# Nanobody recognition of the ribosome hibernation promoting factor

The target was the bacterial ribosome hibernation promoting factor: MQITISARHGHLSEGTQEKIREKVEKLRRIFDRLTAIEVTVDLENEDAPSLEIRASAEHAKDFVAANSAANVSTALDLVIPKIEQQLRKHKEKLTGHKQTSHKHIEMPGELGPATE

The starting nanobody, numbered sequentially along its chain, was: QVQLQESGGGLVQAGGSLRLSCTTSGRTYGVAVMSWFRQAPGEEREFVGAIYWISGVTDYADSVKGRFTISRDNAKNTFYLQMNSLKTEDTAVYYCAAGRGGRFDVESDYDYWGQGTQVTVSS

Modelled complex:
């Protein structure tokens, strides 16, 4: 699995890049057919950096999520669960899990607050 | 809230070209992807192509790869669908959409939609 980390309108320290790499590497534990993970950080607004993850797997279209937050680490922590959810859904389809969405799962809508 | 408005639709001969525009207004916070979908009469809405908001990477449905190109002009708050080598099968209402994340080719993962613009390809 290849991990690429890039920045736009600024630079990421080696320490920040290593922290990003460590967190996104763990996505392989959820779905071992991942071939690439591309992380793009936009630093144009240093007070609200934006972060995108694009995960590629064999025989599947890419899984993508993005968000912004007060810093890169927080933005990463908001995006990772969105990718994890997509990967779990895809993995379940591939394994032929047939007792699937046992009935309707009532999701409490745990969206982050959309505050400014 | 993001507001989307399509333009540029019309009648074109097979083999011809047409460029659609989608103008965005309002706040784009949390938008991860912009896309085009299309719907022919009596059919389900189908994915055409997307552009990732931050990286600028594009992706397309197999049926349009090599013929359609998505691009973006941030200064005009507009993104485009350039359609070349048009076929009668491309006849549909074309919609632009914006989503906060999820599968880029899944209609239900998109939060904001335009009203659509008609494209008709005659043989």
């Amino acid at each position: 699995m290849q991990i690429t980390i890039s920045a736009r309108h600024g630079h990421l320290s080696e320490g920040t890049q290593e922290k990003i790499r460590e967190k996104v590497e763990k996505l392989r534990r959820i779905f071992d057919r991942l071939t690439a993970i591309e992380v793009t950080v936009d630093l144009e607004n240093e007070d609200a950096p934006s972060l995108e993850i694009r995960a590629s797997a064999e025989h599947a279209k890419d899984f993508v999520a993005a968000n912004s937050a007060a810093n890169v680490s927080t933005a990463l922590d908001l995006v990772i669960p969105k990718i994890e959810q997509q990967l779990r859904k895809h993995k379940e389809k591939l394994t032929g899990h047939k007792q699937t969405s046992h009935k309707h799962i009532e999701m409490p809508g745990e969206l982050g607050p959309a505050t400014e | 809230q993001v507001q989307l408005q399509e333009s540029g639709g019309g009648l074109v001969q097979a083999g011809g070209s047409l460029r659609l525009s989608c103008t965005t207004s309002g706040r784009t916070y949390g938008v991860a992807v912009m896309s085009w979908f299309r719907q022919a009469p009596g059919e389900e809405r189908e994915f055409v192509g997307a552009i990732y908001w931050i990286s600028g990477v594009t992706d397309y449905a197999d049926s349009v790869k090599g013929r359609f190109t998505i691009s973006r002009d941030n200064a005009k708050n507009t993104f485009y669908l350039q359609m070349n080598s048009l076929k009668t099968e491309d006849t549909a209402v074309y919609y632009c959409a914006a989503g906060r994340g999820g599968r880029f080719d899944v209609e239900s993962d998109y939060d904001y939609w335009g009203q659509g613009t008609q494209v008709t390809v005659s043989s």

All structures and effects described here were predicted by computation, and none was tested in the laboratory.

## The CDR2 loop against the target's strands

The first variant changed the binder's serine 55 to arginine, and it was predicted to fall far short of the starting design, which served as the initial reference. Ser55 had rested against target Thr40 and hydrogen-bonded to target Glu52, while its backbone bonded to target Arg8. With arginine, the complex could not be modelled reliably. A long, positive side chain probably fitted poorly beside Arg8, even with Glu52 nearby.

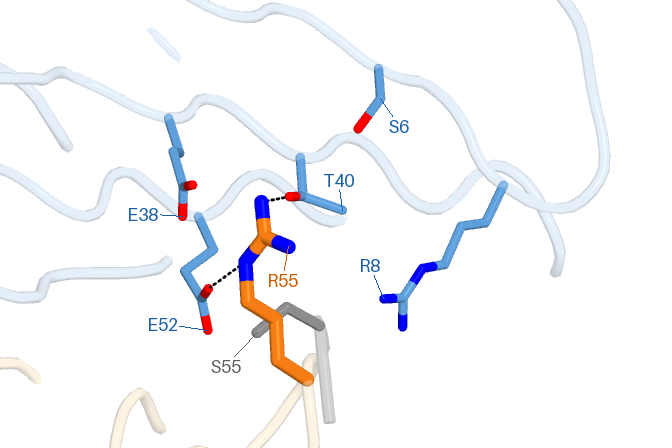
Serine 55 to arginine, with the old side chain in gray, the new one in orange, and target Arg8, Thr40 and Glu52 in blue. The close-ups each come from a single predicted structure, whose polar contacts are dashed; the text follows the consensus of the predictions, so the two can differ.

The variant changing serine 55 to isoleucine was expected to associate with the target less readily than the reference. It too had no dependable binding arrangement. Isoleucine adds bulk without charge and lacks the hydroxyl that could bond to target Glu52, which suggested that the site preferred a small, polar residue.

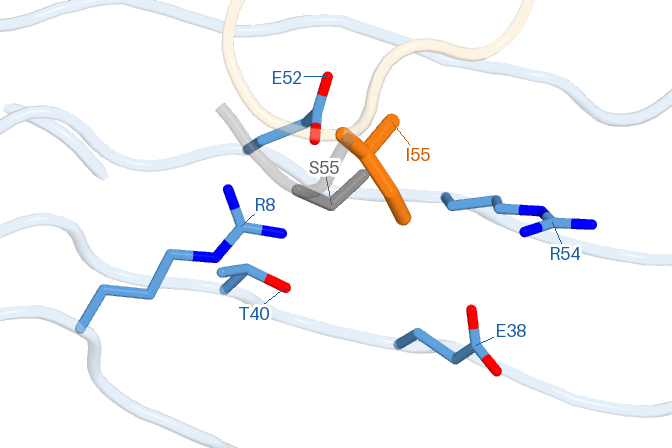
Serine 55 to isoleucine, near target Arg8, Thr40, Glu52 and Arg54.

On changing glycine 56 to alanine, predicted affinity stayed about the same. Both residues only grazed target Arg8, so the added methyl group had little to engage. A salt bridge between binder Asp105 and target Lys61 disappeared elsewhere in the model, without evident cost. Gly56 was retained.

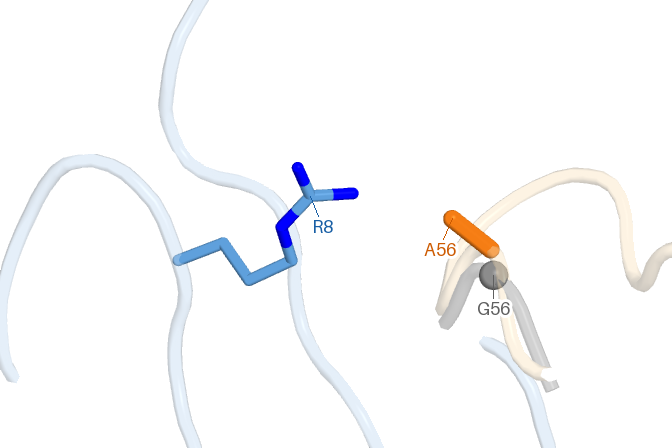
Glycine 56 to alanine, beside target Arg8.

## CDR3 beside target Val64

With the edit of glycine 101 to proline, the binder was predicted to underperform the reference. Gly101 had made only glancing contact with target Val64, but its neighbor Gly102 formed a backbone-to-backbone hydrogen bond with that residue. The variant could not be placed on the target with confidence. Proline restricts backbone geometry and may have kept CDR3 from taking the shape needed for that bond.

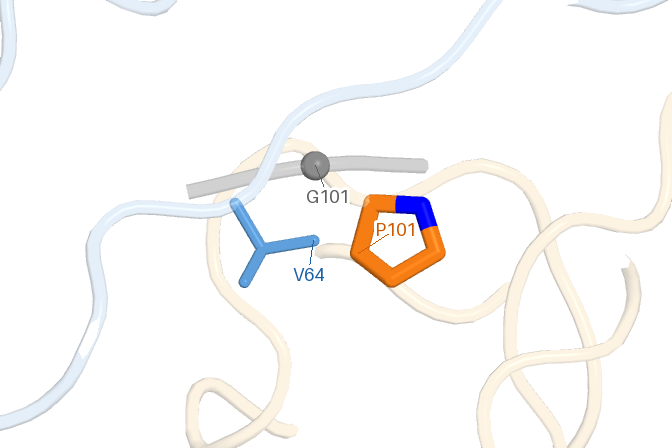
Glycine 101 to proline, beside target Val64.

## CDR2 around target Ser50 and Glu52

The variant changing tryptophan 53 to arginine was predicted to associate more readily than the reference, and it became the new reference. Trp53 had just brushed target Glu52, whereas Arg53 also reached lightly toward target Ala66 and Ser68. Binder Val33 gained contact with target Val64, while binder Ile54 lost its packing against target Leu51 and binder Asp105 its salt bridge to target Lys61. A flexible, polar side chain may have suited this lightly engaged position, although the mixed contacts did not clearly explain the gain.

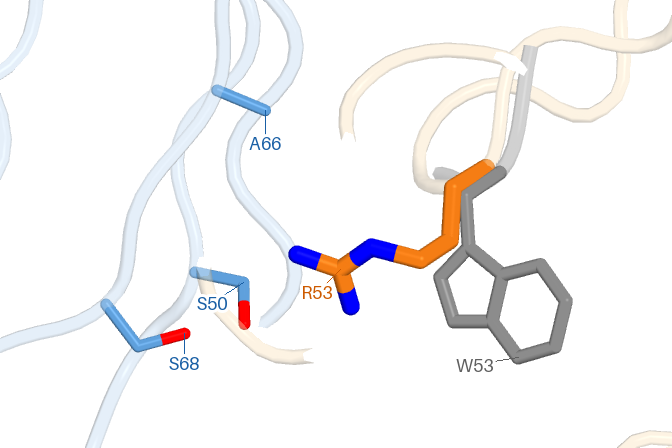
Tryptophan 53 to arginine, near target Ser50, Ala66 and Ser68.

When the next edit changed isoleucine 54 to aspartate, predicted affinity fell sharply. Ile54 had lain against target Thr40, Ser50 and Glu52, with its backbone hydrogen-bonded to target Arg8. The variant gave no trustworthy complex. Aspartate probably gave up nonpolar packing while also bringing a negative charge close to that of Glu52.

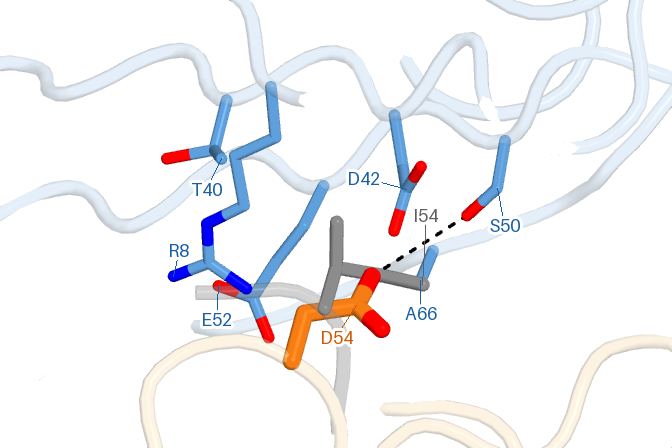
Isoleucine 54 to aspartate, among target Arg8, Thr40, Asp42, Ser50 and Glu52.

After the edit of isoleucine 54 to methionine, the binder was expected to perform like the reference, so Ile54 stayed. Methionine kept the existing packing and spread onto target Val41, Asp42 and Leu51, but lacked the backbone bond to target Arg8. Binder Ala32 and Val33 also lost their packing against target Val64, as did binder Ser55 against target Thr40. The longer side chain seemed to trade contacts in one place for contacts in another.

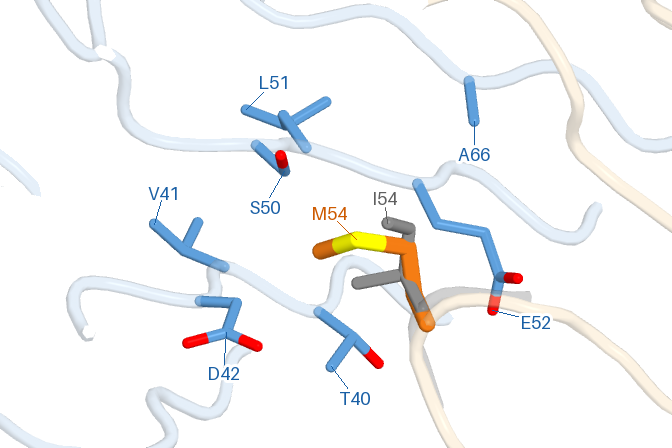
Isoleucine 54 to methionine, with target Thr40, Val41, Asp42, Ser50, Leu51 and Glu52.

## CDR1 and CDR3 along the target's strand and helix

The variant changing glycine 30 to glutamate, in CDR1, was predicted to associate about as readily as the reference and was not kept. Either residue merely skimmed target Ala66, Asn67 and Lys82, and the new carboxylate formed no salt bridge with the lysine. Elsewhere, binder Ser55 gained a backbone bond to target Arg8, while binder Phe104 and Asp105 lost their packing against target Asp62 and Lys61, respectively.

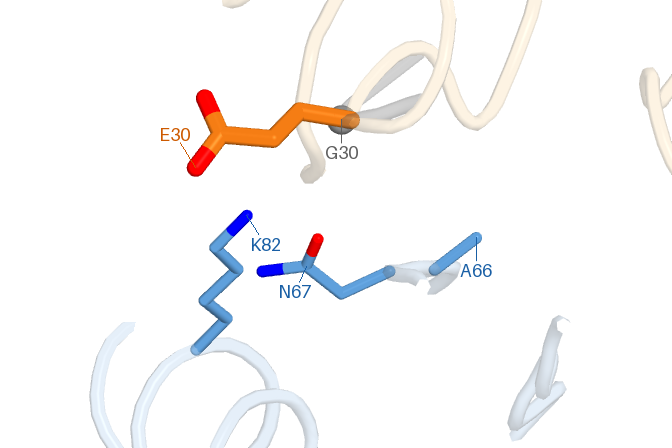
Glycine 30 to glutamate, near target Ala66, Asn67 and Lys82.

For the CDR3 edit of arginine 100 to phenylalanine, computed affinity was essentially unchanged, and Arg100 remained. Both residues lay at the fringe of target Ala65, Ala66 and Lys82, which may explain why exchanging a charge for an aromatic ring mattered so little. A hydrogen bond from the backbone of binder Gly102 to target Gln86 was lost with no apparent penalty.

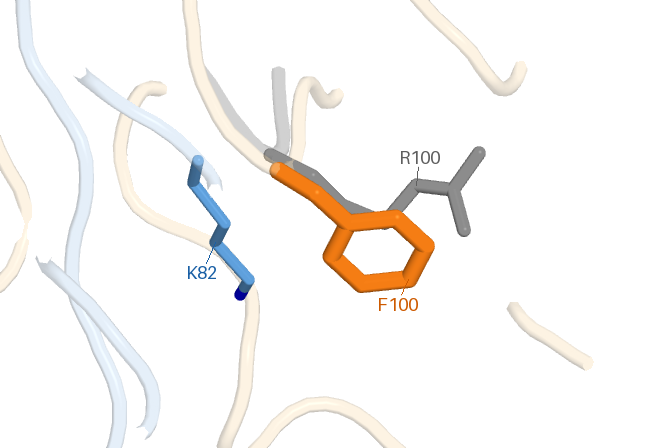
Arginine 100 to phenylalanine, beside target Lys82.

With the CDR1 edit of alanine 32 to arginine, the binder was predicted to underperform the reference by a wide margin. Ala32 had nestled against the target strand at Val64, Ala65 and Ala66, and the variant had no reliable placement. A space suited to a methyl group probably could not hold arginine, whose charge may also have been unwelcome near target Lys82.

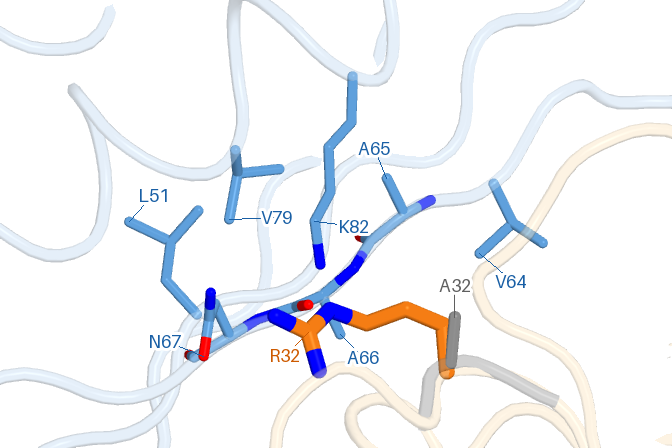
Alanine 32 to arginine, overlaid on the earlier design's pose, with target Val64, Ala65, Ala66 and Lys82.

The variant changing glycine 102 to valine was expected to associate as readily as the reference, which stayed in place. Val102 preserved the backbone-to-backbone hydrogen bond with target Val64 but lost the one to target Gln86, while binder Ser55 gained a backbone bond to target Arg8. This CDR3 position appeared to work mainly through its backbone, leaving some freedom in the side chain.

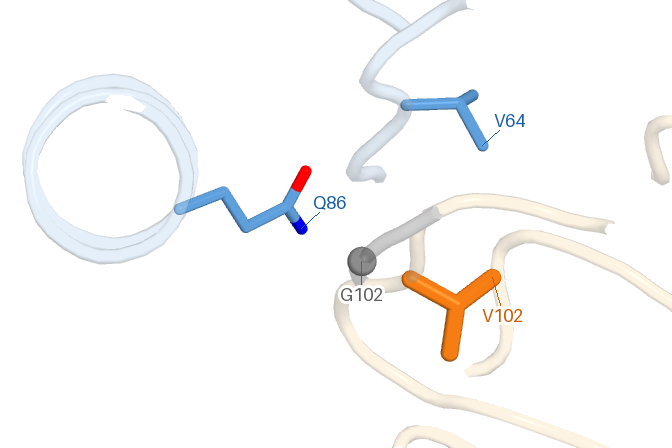
Glycine 102 to valine, with the old binder overlaid on the new pose beside target Val64 and Gln86.

On changing glycine 30 to serine, predicted affinity held level, and the glycine was kept. Serine made the same faint contacts with target Ala66, Asn67 and Lys82. Together with the glutamate variant, this suggested that a polar side chain at position 30 found little to grip.

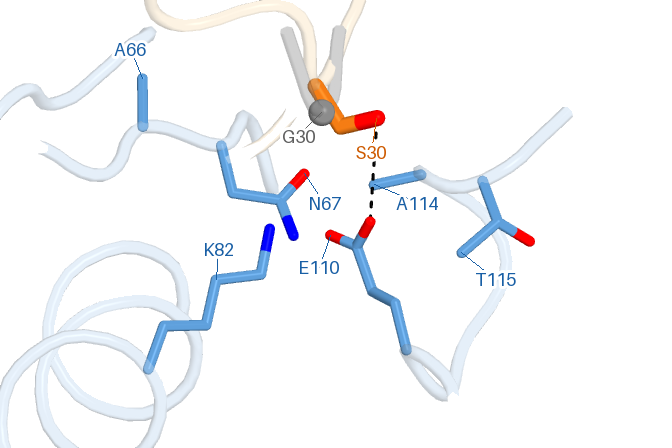
Glycine 30 to serine, with target residues including Ala66, Asn67 and Lys82.

With the edit of glycine 101 to lysine, the modelled binder performed like the reference and did not replace it. Gly101 had lightly touched target Val64, Ala65 and Gln86, and lysine stayed in marginal contact with Val64 and Gln86. Tolerance of so long a side chain supported the idea that proline's difficulty had come from its constrained backbone.

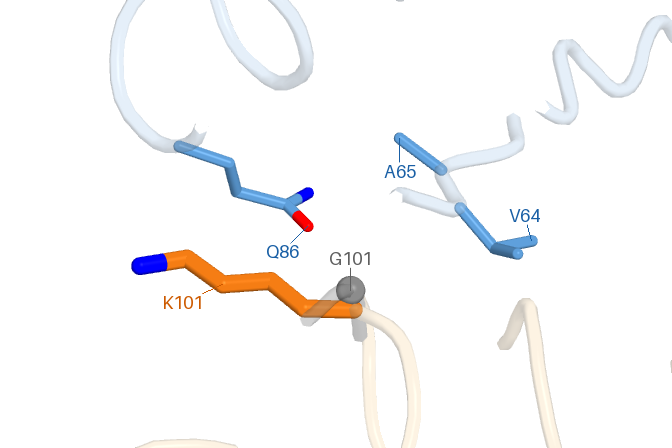
Glycine 101 to lysine, near target Val64, Ala65 and Gln86.

The variant changing alanine 32 to tryptophan was predicted to associate less readily than the reference. The close fit of Ala32 against target Val64, Ala65 and Ala66 gave way to an uncertain arrangement. Since both an aromatic and a charged replacement fared poorly, limited room was the likeliest shared cause, with charge perhaps adding to arginine's larger penalty.

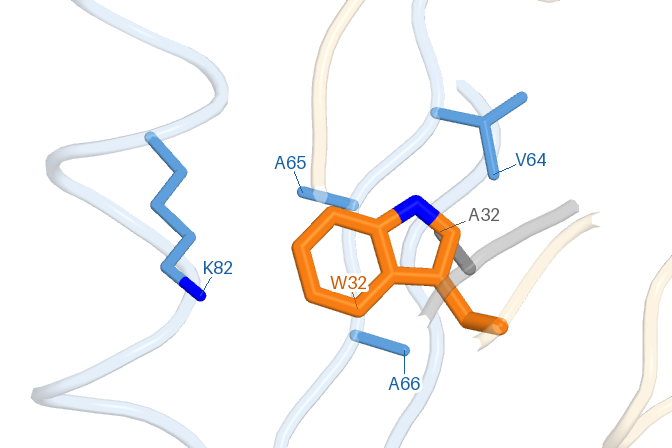
Alanine 32 to tryptophan, with target Val64, Ala65, Ala66 and Lys82.

## CDR2 over target Thr40

For the edit of isoleucine 54 to valine, predicted affinity rose, and this variant became the reference. Valine kept the packing against target Thr40, Ser50 and Glu52, though the backbone bond to target Arg8 was absent from this model. Binder Tyr29 gained a backbone-to-backbone hydrogen bond with target Ser68, and binder Phe104 lost its packing against target Asp62. The shorter nonpolar side chain may have let the loops settle more favorably, an advantage that neither long methionine nor charged aspartate had offered.

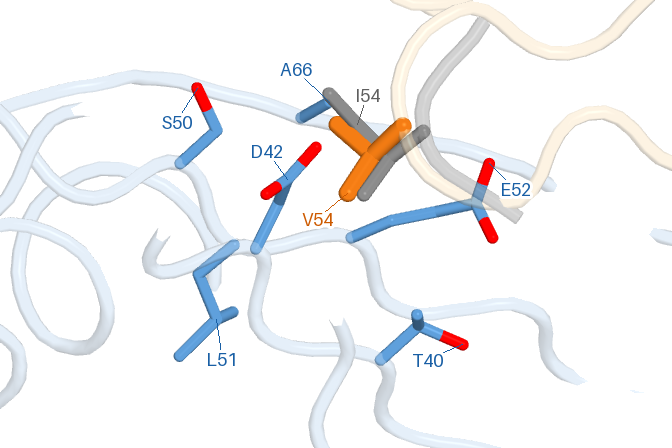
Isoleucine 54 to valine, among target Thr40, Asp42, Ser50 and Glu52.

After the edit of serine 55 to glutamate, the binder was expected to perform far below the reference. Ser55 had still leaned on target Thr40 and hydrogen-bonded to target Glu52, and no convincing complex emerged without it. Repulsion from Glu52 may have contributed. However, positive, nonpolar and negative replacements had all done worse, which pointed to serine's small size and hydroxyl as the useful features.

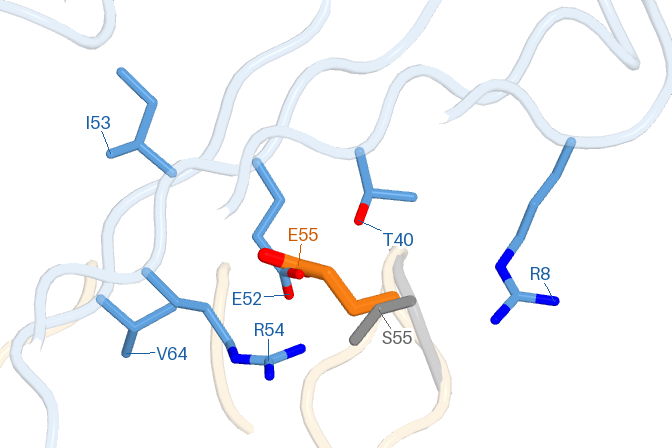
Serine 55 to glutamate, overlaid on the earlier design's pose, with target Arg8, Thr40, Glu52 and Arg54.

## CDR1 and CDR2 around target Val64

The variant changing valine 33 to phenylalanine was predicted to associate more readily than the reference and took its place. Both CDR1 residues packed against target Val64, and the larger ring plausibly covered that nonpolar side chain more fully. Binder Arg53 also gained a hydrogen bond to target Ser68, so part of the benefit may have been indirect.

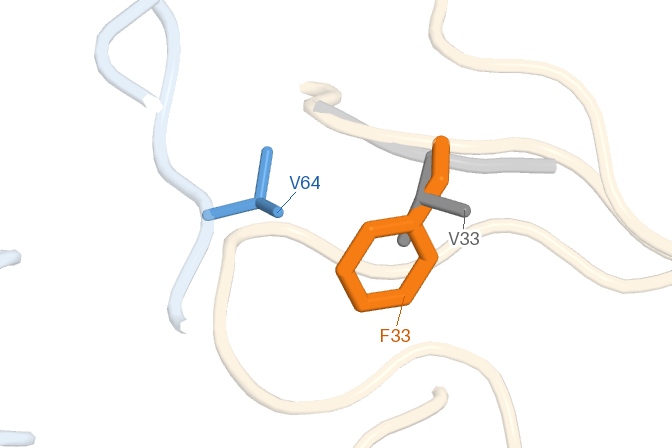
Valine 33 to phenylalanine, beside target Val64.

On changing tyrosine 52 to leucine in CDR2, predicted affinity went up, and the edit was carried forward. Tyr52 had contacted target Glu52, Arg54 and Val64, whereas leucine kept only Glu52 and Val64. Binder Ser55 added a backbone hydrogen bond to target Glu52, and binder Asp59 formed a salt bridge with target Lys61. The more compact side chain may have preserved the useful packing while letting the rest of the loop approach its polar partners.

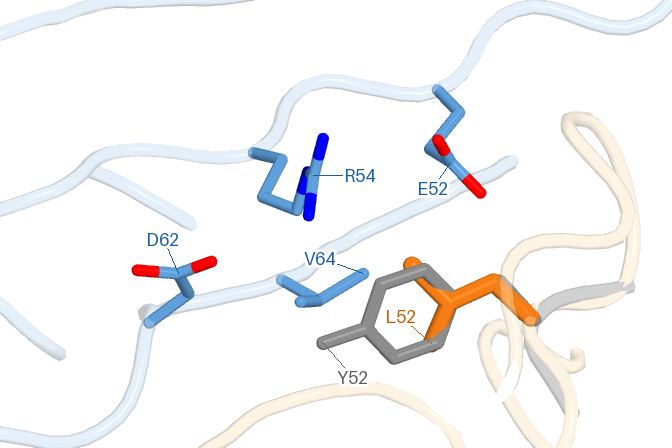
Tyrosine 52 to leucine, with target Glu52, Arg54, Asp62 and Val64.

## The interface as a whole

The best design combined tryptophan 53 to arginine, isoleucine 54 to valine, valine 33 to phenylalanine and tyrosine 52 to leucine. It was predicted to bind far better than the starting nanobody, and its interface was modelled with confidence.

Its sequence was: QVQLQESGGGLVQAGGSLRLSCTTSGRTYGVAFMSWFRQAPGEEREFVGAILRVSGVTDYADSVKGRFTISRDNAKNTFYLQMNSLKTEDTAVYYCAAGRGGRFDVESDYDYWGQGTQVTVSS

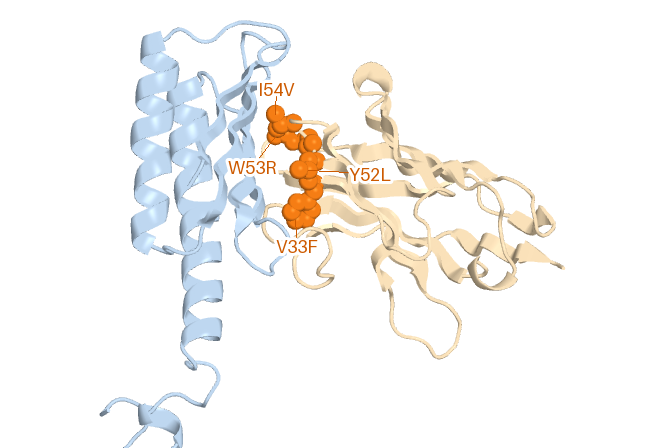
The whole final complex, with the target in pale blue, the binder in pale orange and the side chains that differ from the start as orange spheres.

The predictions favored a binder that fitted closely over the target's strands. Around target Val64, this meant a small Ala32, an aromatic Phe33 and an aliphatic Leu52. Over target Thr40, Ser50 and Glu52, it meant a compact, nonpolar Val54 beside a small, hydrogen-bonding Ser55, with arginine preferred to tryptophan at position 53.

Backbone hydrogen bonds supported this packing in the final model, linking binder Gly102 to target Val64 and Gln86, binder Tyr29 to target Ser68, binder Val54 to target Arg8, and binder Gly30 and Arg100 to target Lys82. Target Lys61 paired with binder Asp59 and lay against binder Arg103 and Asp105.

The models tolerated the replacements tried at binder positions 30, 56, 100 and 102, as well as lysine at 101, but rewarded none of them. They argued against bulky residues at 32, a negative charge at 54, larger or charged residues at 55, and proline at 101.